# Substitutions in a nanobody against prefoldin subunit 2

The target was prefoldin subunit 2 from Apocrita, possibly a single domain of it: MASDKKSGKSAKSTKSTTEILSEFQMLRNEQRAMANKLSEMEMGLNEHKTVIDTLKNVDPKRKCYRMTGGVLCECIVEDVMPALVTNKEQLIKVIDNLNEQLTKKGIEINEFKEKHNITIQHDMQQPQR

The starting nanobody, numbered sequentially rather than by an antibody scheme: QVQLVESGGGLVQAGGSLKVSCAASGRTSGIIFYAWFRQAPGKEREFVSGILGSLITYYADSVKGRFTISRDNTKNTVSLQMDSLKPEDTAVYYCAATSYLDGSVDDVSKYDYWGQGTQVTVSS

Here is the predicted structure of the unmutated complex.
């Protein structure tokens, strides 16, 4: 929506429309990438929780294999469980960090929109909507 | 309810390769373990391979190193790549799935859902 802000263009604002749109698109791309990564990490965390719980109930002596980077690594449940728990804890930390980054990026994008909406409104209101 | 449909079976020469796939549909979000079983004429249905989530896989000793199970999260499919096939691999291959697993992965009674099977025939 067009902004009703009446503050004028900054005296030091010299960026072209093309540069502004390019920077905005970059910020939006970064936001989308963070959101996609967060969703991926949350899915991984839920999967680790379910797998860990299931492995507690399955035959602990049965050989199994861990899928790591397309390579089969032969394990027994006893050995794989600590690795899964470690991975789960790392996922929790990454998710917490991504949530923080996503919040900061949202604020940055909103500030960018306000700054340049004022610039666009000052130049002339257009039916760009 | 979950439906499992196998595909990809056929006739192949010994030493050859074949990939069978299992498409899962319905309320699949609760499934935690997919497995392949096989049954040759006159024999009991036997465990071949299984996958827990996308993280942990299991193989019967007879197929270890020759078969690879994989799961495609986007297509809700489980595949079994079978390499270095032998005549003794000839069987009907069944896809099985369960929402809860304890005890042995080999135990057919642990699986809630079964496909109708796909025939794999390995000629000498």
């Amino acid at each position: 929506m067009a902004s009703d802000k009446k503050s004028g263009k900054s005296a030091k604002s010299t960026k072209s429309t093309t540069e502004i749109l390019s920077e905005f698109q970059m910020l939006r791309n970064e936001q989308r990438a963070m959101a996609n990564k967060l969703s991926e990490m949350e899915m991984g965390l839920n999967e680790h929780k379910t797998v860990i719980d299931t492995l507690k109930n399955v035959d602990p002596k049965r050989k199994c294999y861990r899928m790591t980077g397309g390579v089969l690594c032969e394990c027994i449940v006893e050995d794989v469980m600590p690795a899964l728990v470690t991975n789960k804890e790392q996922l929790i930390k990454v998710i917490d960090n991504l949530n923080e980054q996503l919040t900061k990026k949202g604020i940055e994008i909103n500030e960018f929109k306000e700054k340049h909406n004022i610039t666009i409104q000052h130049d002339m209101q257009q039916p760009q909507r | 309810q979950v439906q499992l449909v196998e595909s990809g079976g056929g006739l192949v020469q010994a030493g050859g390769s074949l990939k069978v796939s299992c498409a899962a549909s319905g309320r699949t979000s609760g499934i935690i373990f997919y497995a392949w079983f096989r049954q040759a004429p006159g024999k009991e249905r036997e465990f071949v391979s299984g996958i827990l989530g996308s993280l942990i896989t299991y193989y019967a000793d007879s197929v270890k190193g020759r078969f690879t199970i994989s799961r495609d999260n986007t297509k809700n499919t489980v595949s079994l790549q079978m390499d270095s096939l032998k005549p003794e691999d000839t069987a009907v291959y069944y896809c099985a799935a369960t929402s809860y697993l304890d005890g042995s992965v080999d135990d057919v009674s642990k699986y809630d859902y079964w496909g109708q099977g796909t025939q794999v025939t390995v000629s000498s």

All structures and binding effects here were computed, not measured, and may be mistaken.

## Trial 1: G53L

The predicted effect of G53L was a large decrease in binding. Gly53, in the binder's CDR2, had only grazed the target's helical Glu47 and Val51. The leucine variant could not be placed reliably on the target, so there were no new contacts to explain the loss.

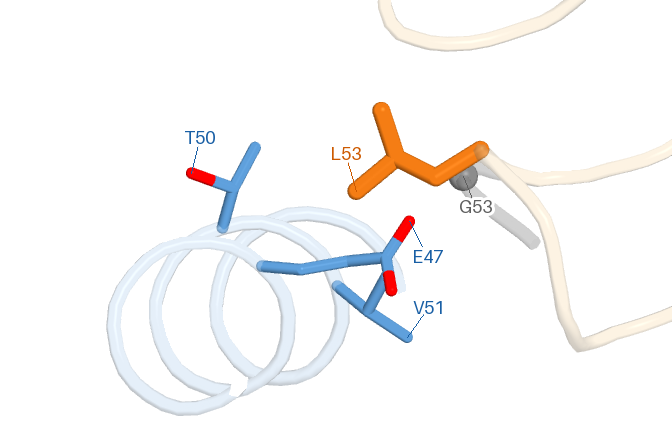
G53L laid onto the earlier pose, with the old residue in gray, the new one in orange and target Glu47, Thr50 and Val51 in blue. Only one of the repeated predictions is pictured each time, with dashes for its possible hydrogen bonds; the text counts only contacts that most of the models share.

## Trial 2: G103A

Swapping in G103A left a much weaker predicted binder. Gly103, in CDR3, had hydrogen-bonded through its backbone to the backbones of target Asn57 and Asp59, where a helix gives way to a loop. Alanine can in principle make the same bonds, but no convincing pose emerged and the cause remained unclear.

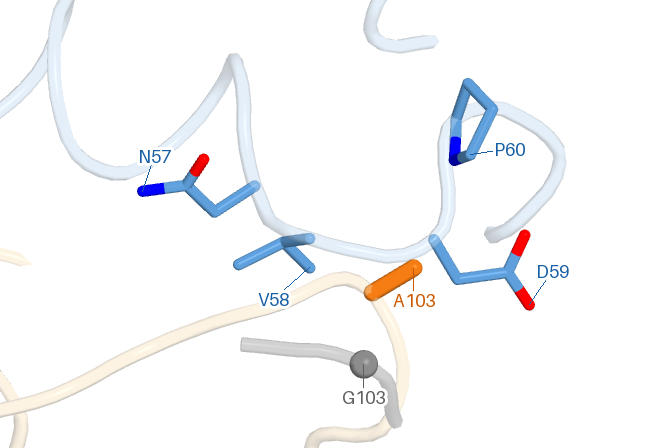
G103A laid onto the earlier pose, beside target Asn57, Val58, Asp59 and Pro60.

## Trial 3: L52I

According to the model, L52I likely diminished binding severely. Leu52 of CDR2 had rested against target Val51, Thr54 and Leu55, a largely nonpolar helix face, and the variant had no dependable pose. Isoleucine is just as hydrophobic but branches nearer the backbone, so shape may have been the difficulty.

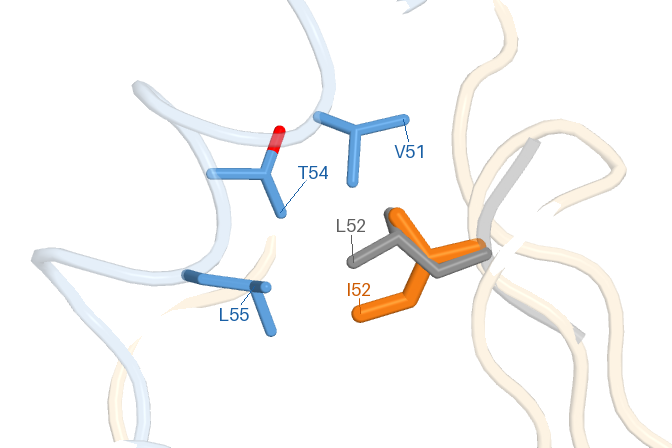
L52I with target Val51, Thr54 and Leu55.

## Trial 4: T57L

When T57L was introduced into the incumbent, still the starting design, predicted binding improved. Thr57 of CDR2 had been hydrogen-bonded, backbone to backbone, with Tyr65 on a target strand. Leucine kept that bond and also reached target Leu72, so the gain plausibly came from adding hydrophobic contact beside the backbone pairing. T57L was carried forward.

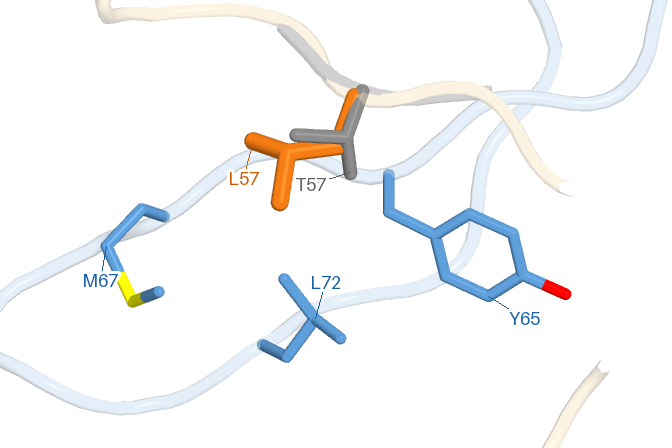
T57L with target Tyr65, Met67 and Leu72.

## Trial 5: Y58K

For Y58K, the computed change in binding was a steep drop. In the incumbent, Tyr58 of CDR2 lay against target Arg62, Cys64 and Val77, whereas the lysine variant found no credible pose. Losing the broad ring and bringing a positive charge near Arg62 could both have contributed.

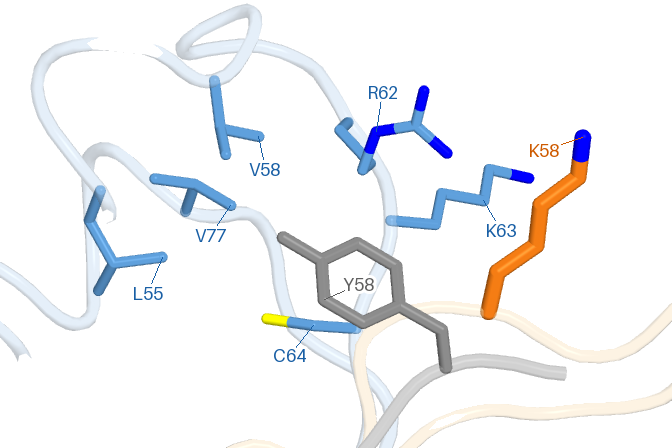
Y58K with target Arg62, Cys64, Val77 and their neighbors.

## Trial 6: Y58F

Swapping in Y58F gave a stronger predicted binder. Phenylalanine kept tyrosine's contacts with target Arg62, Cys64 and Val77, and the binder's Ile56 now touched target Leu84 as well. I would infer that the ring did the useful work, and that dropping the hydroxyl let this part of CDR2 settle better against nonpolar surface. The T57L/Y58F design became the incumbent.

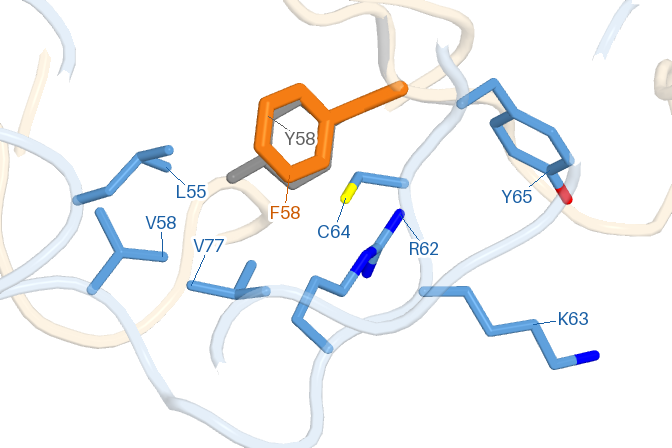
Y58F with target Arg62, Cys64, Val77 and their neighbors.

## Trial 7: S54R

The model suggested that S54R had little effect on binding. Ser54 of CDR2 had hydrogen-bonded to target Glu47 through both backbone and side chain. Arginine kept the backbone bond, lay against the glutamate and formed a salt bridge with it. Charge pairs near solvent often barely repay the water they displace, which may be why this brought no advantage. Ser54 stayed.

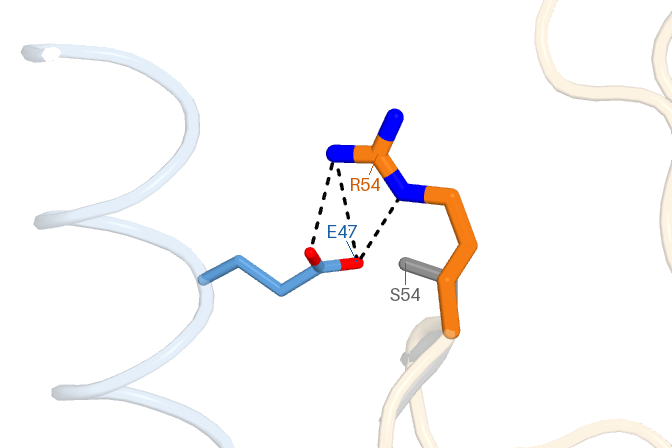
S54R with target Glu47.

## Trial 8: G103Y

With G103Y in the incumbent, predicted binding held steady. Tyrosine preserved glycine's backbone bonds to target Asn57 and Asp59 and added packing against Asp59. Elsewhere, the binder's Phe58 lost target Val77, its Asp102 lost Asn57, and its framework Asp61 lost a salt bridge to Lys63.

Gains and losses may have cancelled, and glycine was retained. Since tyrosine fitted, a simple lack of room could hardly explain the earlier alanine result, although that trial had used the starting design.

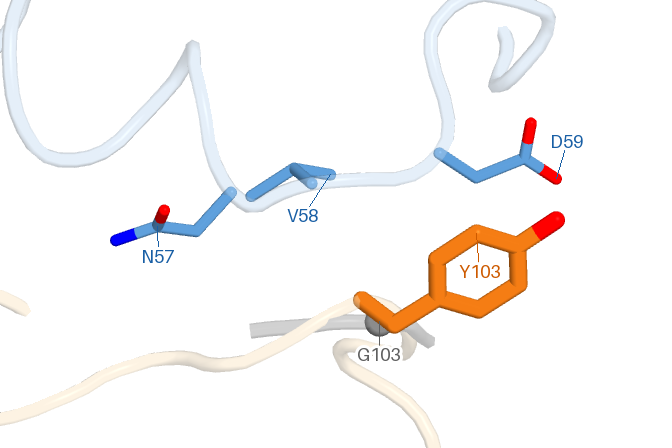
G103Y with target Asn57, Val58 and Asp59.

## Trial 9: L101Y

The predicted effect of L101Y was a decrease in binding. Like the leucine it replaced in CDR3, tyrosine contacted target Thr54 and Val58. However, the binder's Asp102 lost its packing on target Asn57, Gly103 lost its backbone bond to the same residue, and Phe58 left Val77. The larger ring probably displaced the loop, and a new contact between binder Leu57 and target Tyr65 did not compensate. Leu101 was kept.

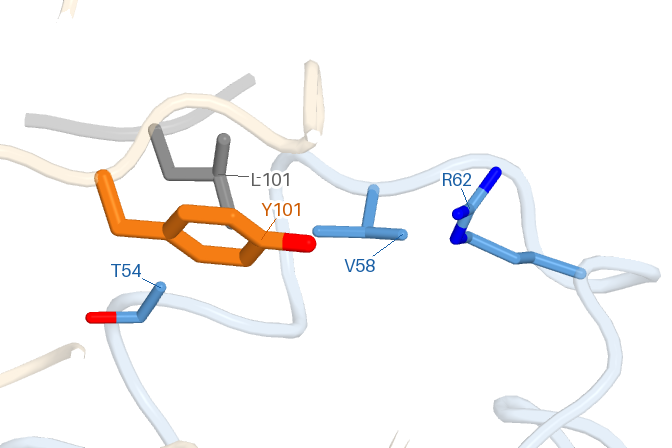
L101Y with target Thr54, Val58 and Arg62.

## Trial 10: L101V

Swapping in L101V left an about equally good predicted binder. Where leucine had packed against target Thr54 and Val58, the shorter valine only brushed them and Asn57. The binder's Val105 picked up contact with Val58, perhaps making up the difference, while its Ile32 lost target Thr54 and its Phe58 lost Val77. The position seemed to accept a smaller side chain more readily than a larger one, but the incumbent stood.

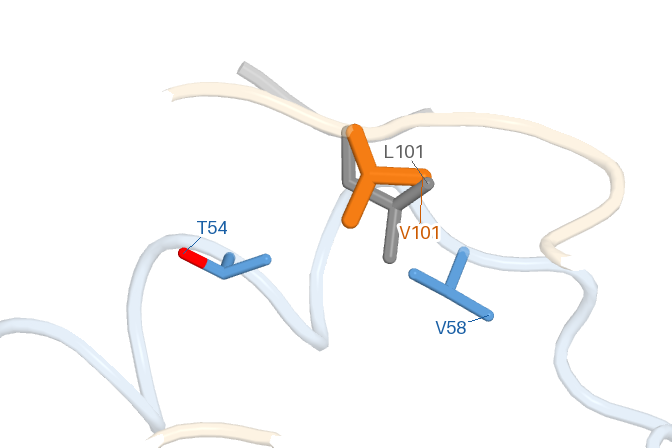
L101V with target Thr54 and Val58.

## Trial 11: D106Y

By the model's account, D106Y likely weakened binding. Asp106 of CDR3 had formed a salt bridge with Arg62 in a target loop. Tyrosine hydrogen-bonded to that arginine and packed against it, but offered no countercharge. Binder Leu57 gained target Tyr65, while Ile32, Phe58 and Asp102 lost target Thr54, Val77 and Asn57, respectively. Either the missing charge or the added bulk could have been responsible, and the substitution was dropped.

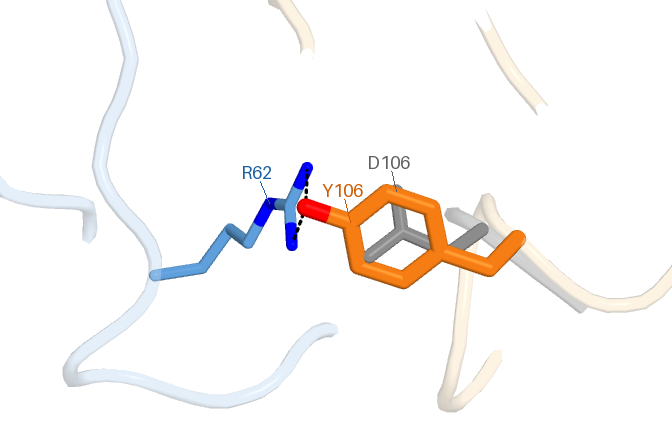
D106Y with target Arg62.

## Trial 12: F58I

When F58I entered the incumbent, predicted binding declined. Phenylalanine had spanned target Arg62, Cys64 and Val77, but isoleucine reached only Cys64. The binder also lost the contacts of Ile56 with target Leu84 and Leu101 with target Thr54, along with Asp61's salt bridge, and its framework Lys64 came near the like-charged target Lys63. Hydrophobicity alone was apparently not enough: the site seemed to need an aromatic ring's breadth. Phe58 remained.

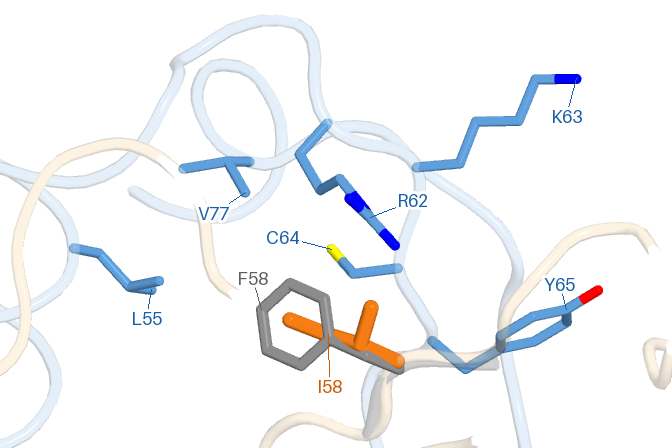
F58I with target Arg62, Cys64, Val77 and their neighbors.

## Trial 13: S54T

For S54T, the computed change in binding was negligible. Threonine reproduced serine's backbone and side-chain hydrogen bonds to target Glu47 and added some packing against it, while binder Lys64 drew close to target Lys63. An extra methyl group presumably had little to offer beside a charged residue, and it was not adopted.

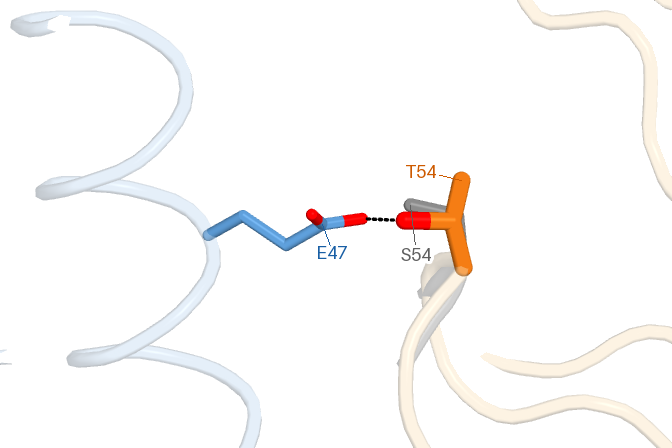
S54T with target Glu47.

## Trial 14: S54D

Swapping in S54D left predicted binding much as it had been. This was despite aspartate giving up serine's hydrogen bonds and placing a negative charge near target Glu47, with binder Lys64 again approaching target Lys63. Taken with arginine and threonine, the result suggested that pairing with Glu47 contributed little either way. Serine was retained.

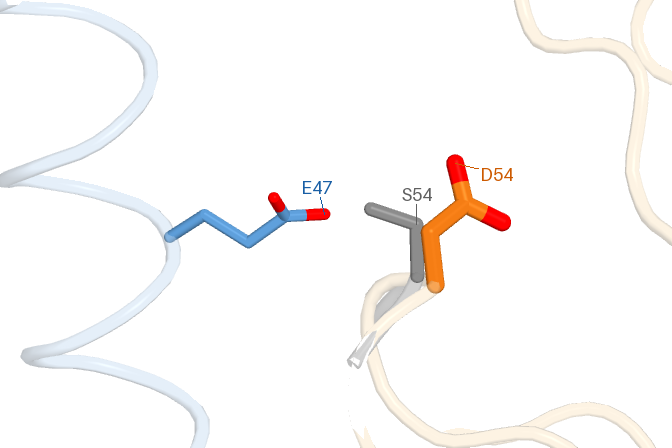
S54D with target Glu47.

## Trial 15: D106W

The model indicated that D106W likely reduced binding. Tryptophan packed against target Arg62 in place of aspartate's salt bridge. The binder's Gly103 lost its backbone bond to target Asp59, Asp102 lost Asn57 and Phe58 lost Val77, although Leu57 gained Tyr65. Both aromatic replacements had now fallen short, consistent with a preference for a compact acid, though neither separated charge from size. Asp106 stayed.

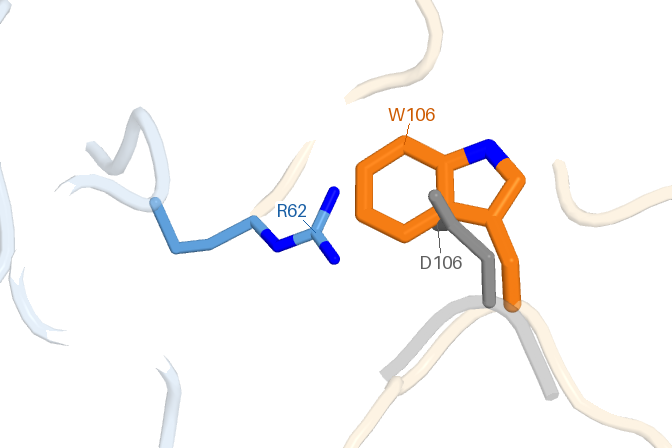
D106W with target Arg62.

## Trial 16: D102R

On introducing D102R into the incumbent, predicted binding barely moved. Arginine packed against target Asn57 just as aspartate had, and no other contact changed. Indifference to a charge reversal suggested that this CDR3 side chain faced mostly solvent. The substitution was not kept.

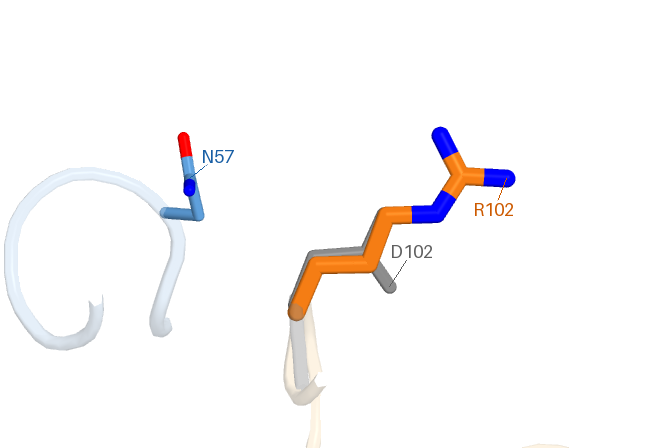
D102R with target Asn57.

## Trial 17: G53R

The predicted effect of G53R on binding was essentially none. Arginine packed against target Val51, which glycine had only skimmed, but the binder's neighboring Ser54 lost its hydrogen bonds to target Glu47, and binder Lys64 moved near target Lys63. The incumbent was unchanged.

Position 53 evidently did not require glycine. A flexible arginine might escape toward solvent where a branched leucine could not, but the two were tried in different backgrounds and the contacts did not settle the matter.

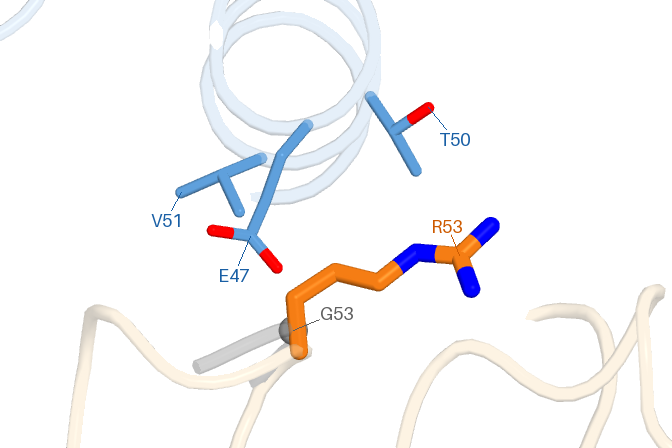
G53R with target Glu47, Thr50 and Val51.

## The final design: T57L/Y58F

The best design overall carried T57L and Y58F, each introduced in its own trial, and was predicted to bind far better than the start. Its modelled interface was only moderately certain. The contact between binder Leu57 and target Leu72 did not appear in the final structure, so that explanation for the gain remained tentative.

The final sequence: QVQLVESGGGLVQAGGSLKVSCAASGRTSGIIFYAWFRQAPGKEREFVSGILGSLILFYADSVKGRFTISRDNTKNTVSLQMDSLKPEDTAVYYCAATSYLDGSVDDVSKYDYWGQGTQVTVSS

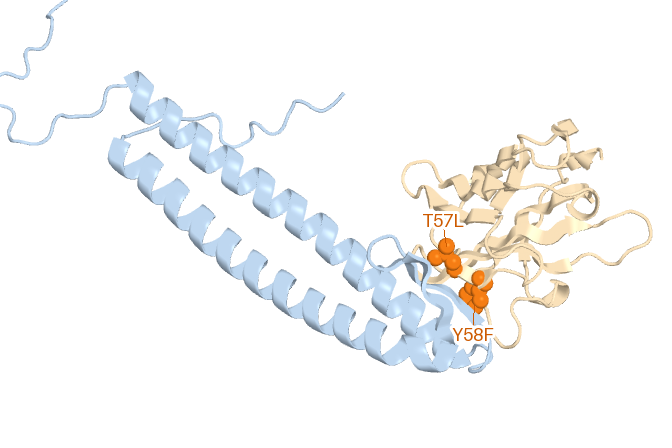
The final complex, with the target in pale blue, the binder in pale orange and the side chains changed by T57L/Y58F as orange spheres.

## What this target wants from a binder

The predictions favored a hydrophobic CDR2 bridging the target's helix and strand. That meant leucine rather than isoleucine at binder position 52, against target Val51, Thr54 and Leu55; leucine at 57, its backbone paired with target Tyr65; and phenylalanine at 58, across target Arg62, Cys64 and Val77. Tyrosine at 58 was second best, with isoleucine and especially lysine to be avoided. The binder's Ile32, Leu55, Ile56 and Tyr59 added packing, and its Asp61 and Lys64 formed salt bridges with target Lys63 and Glu74, but none of these was varied.

In CDR3, the predictions favored leucine or valine over tyrosine at 101, a backbone at 103 able to bond with target Asn57 and Asp59, and aspartate rather than a large aromatic at 106, opposite target Arg62. Binder positions 54 and 102 accepted either charge without predicted benefit. Glycine remained the cautious choice at 53 and 103: arginine and tyrosine, respectively, were tolerated there, but leucine at 53 and alanine at 103 were strongly disfavored.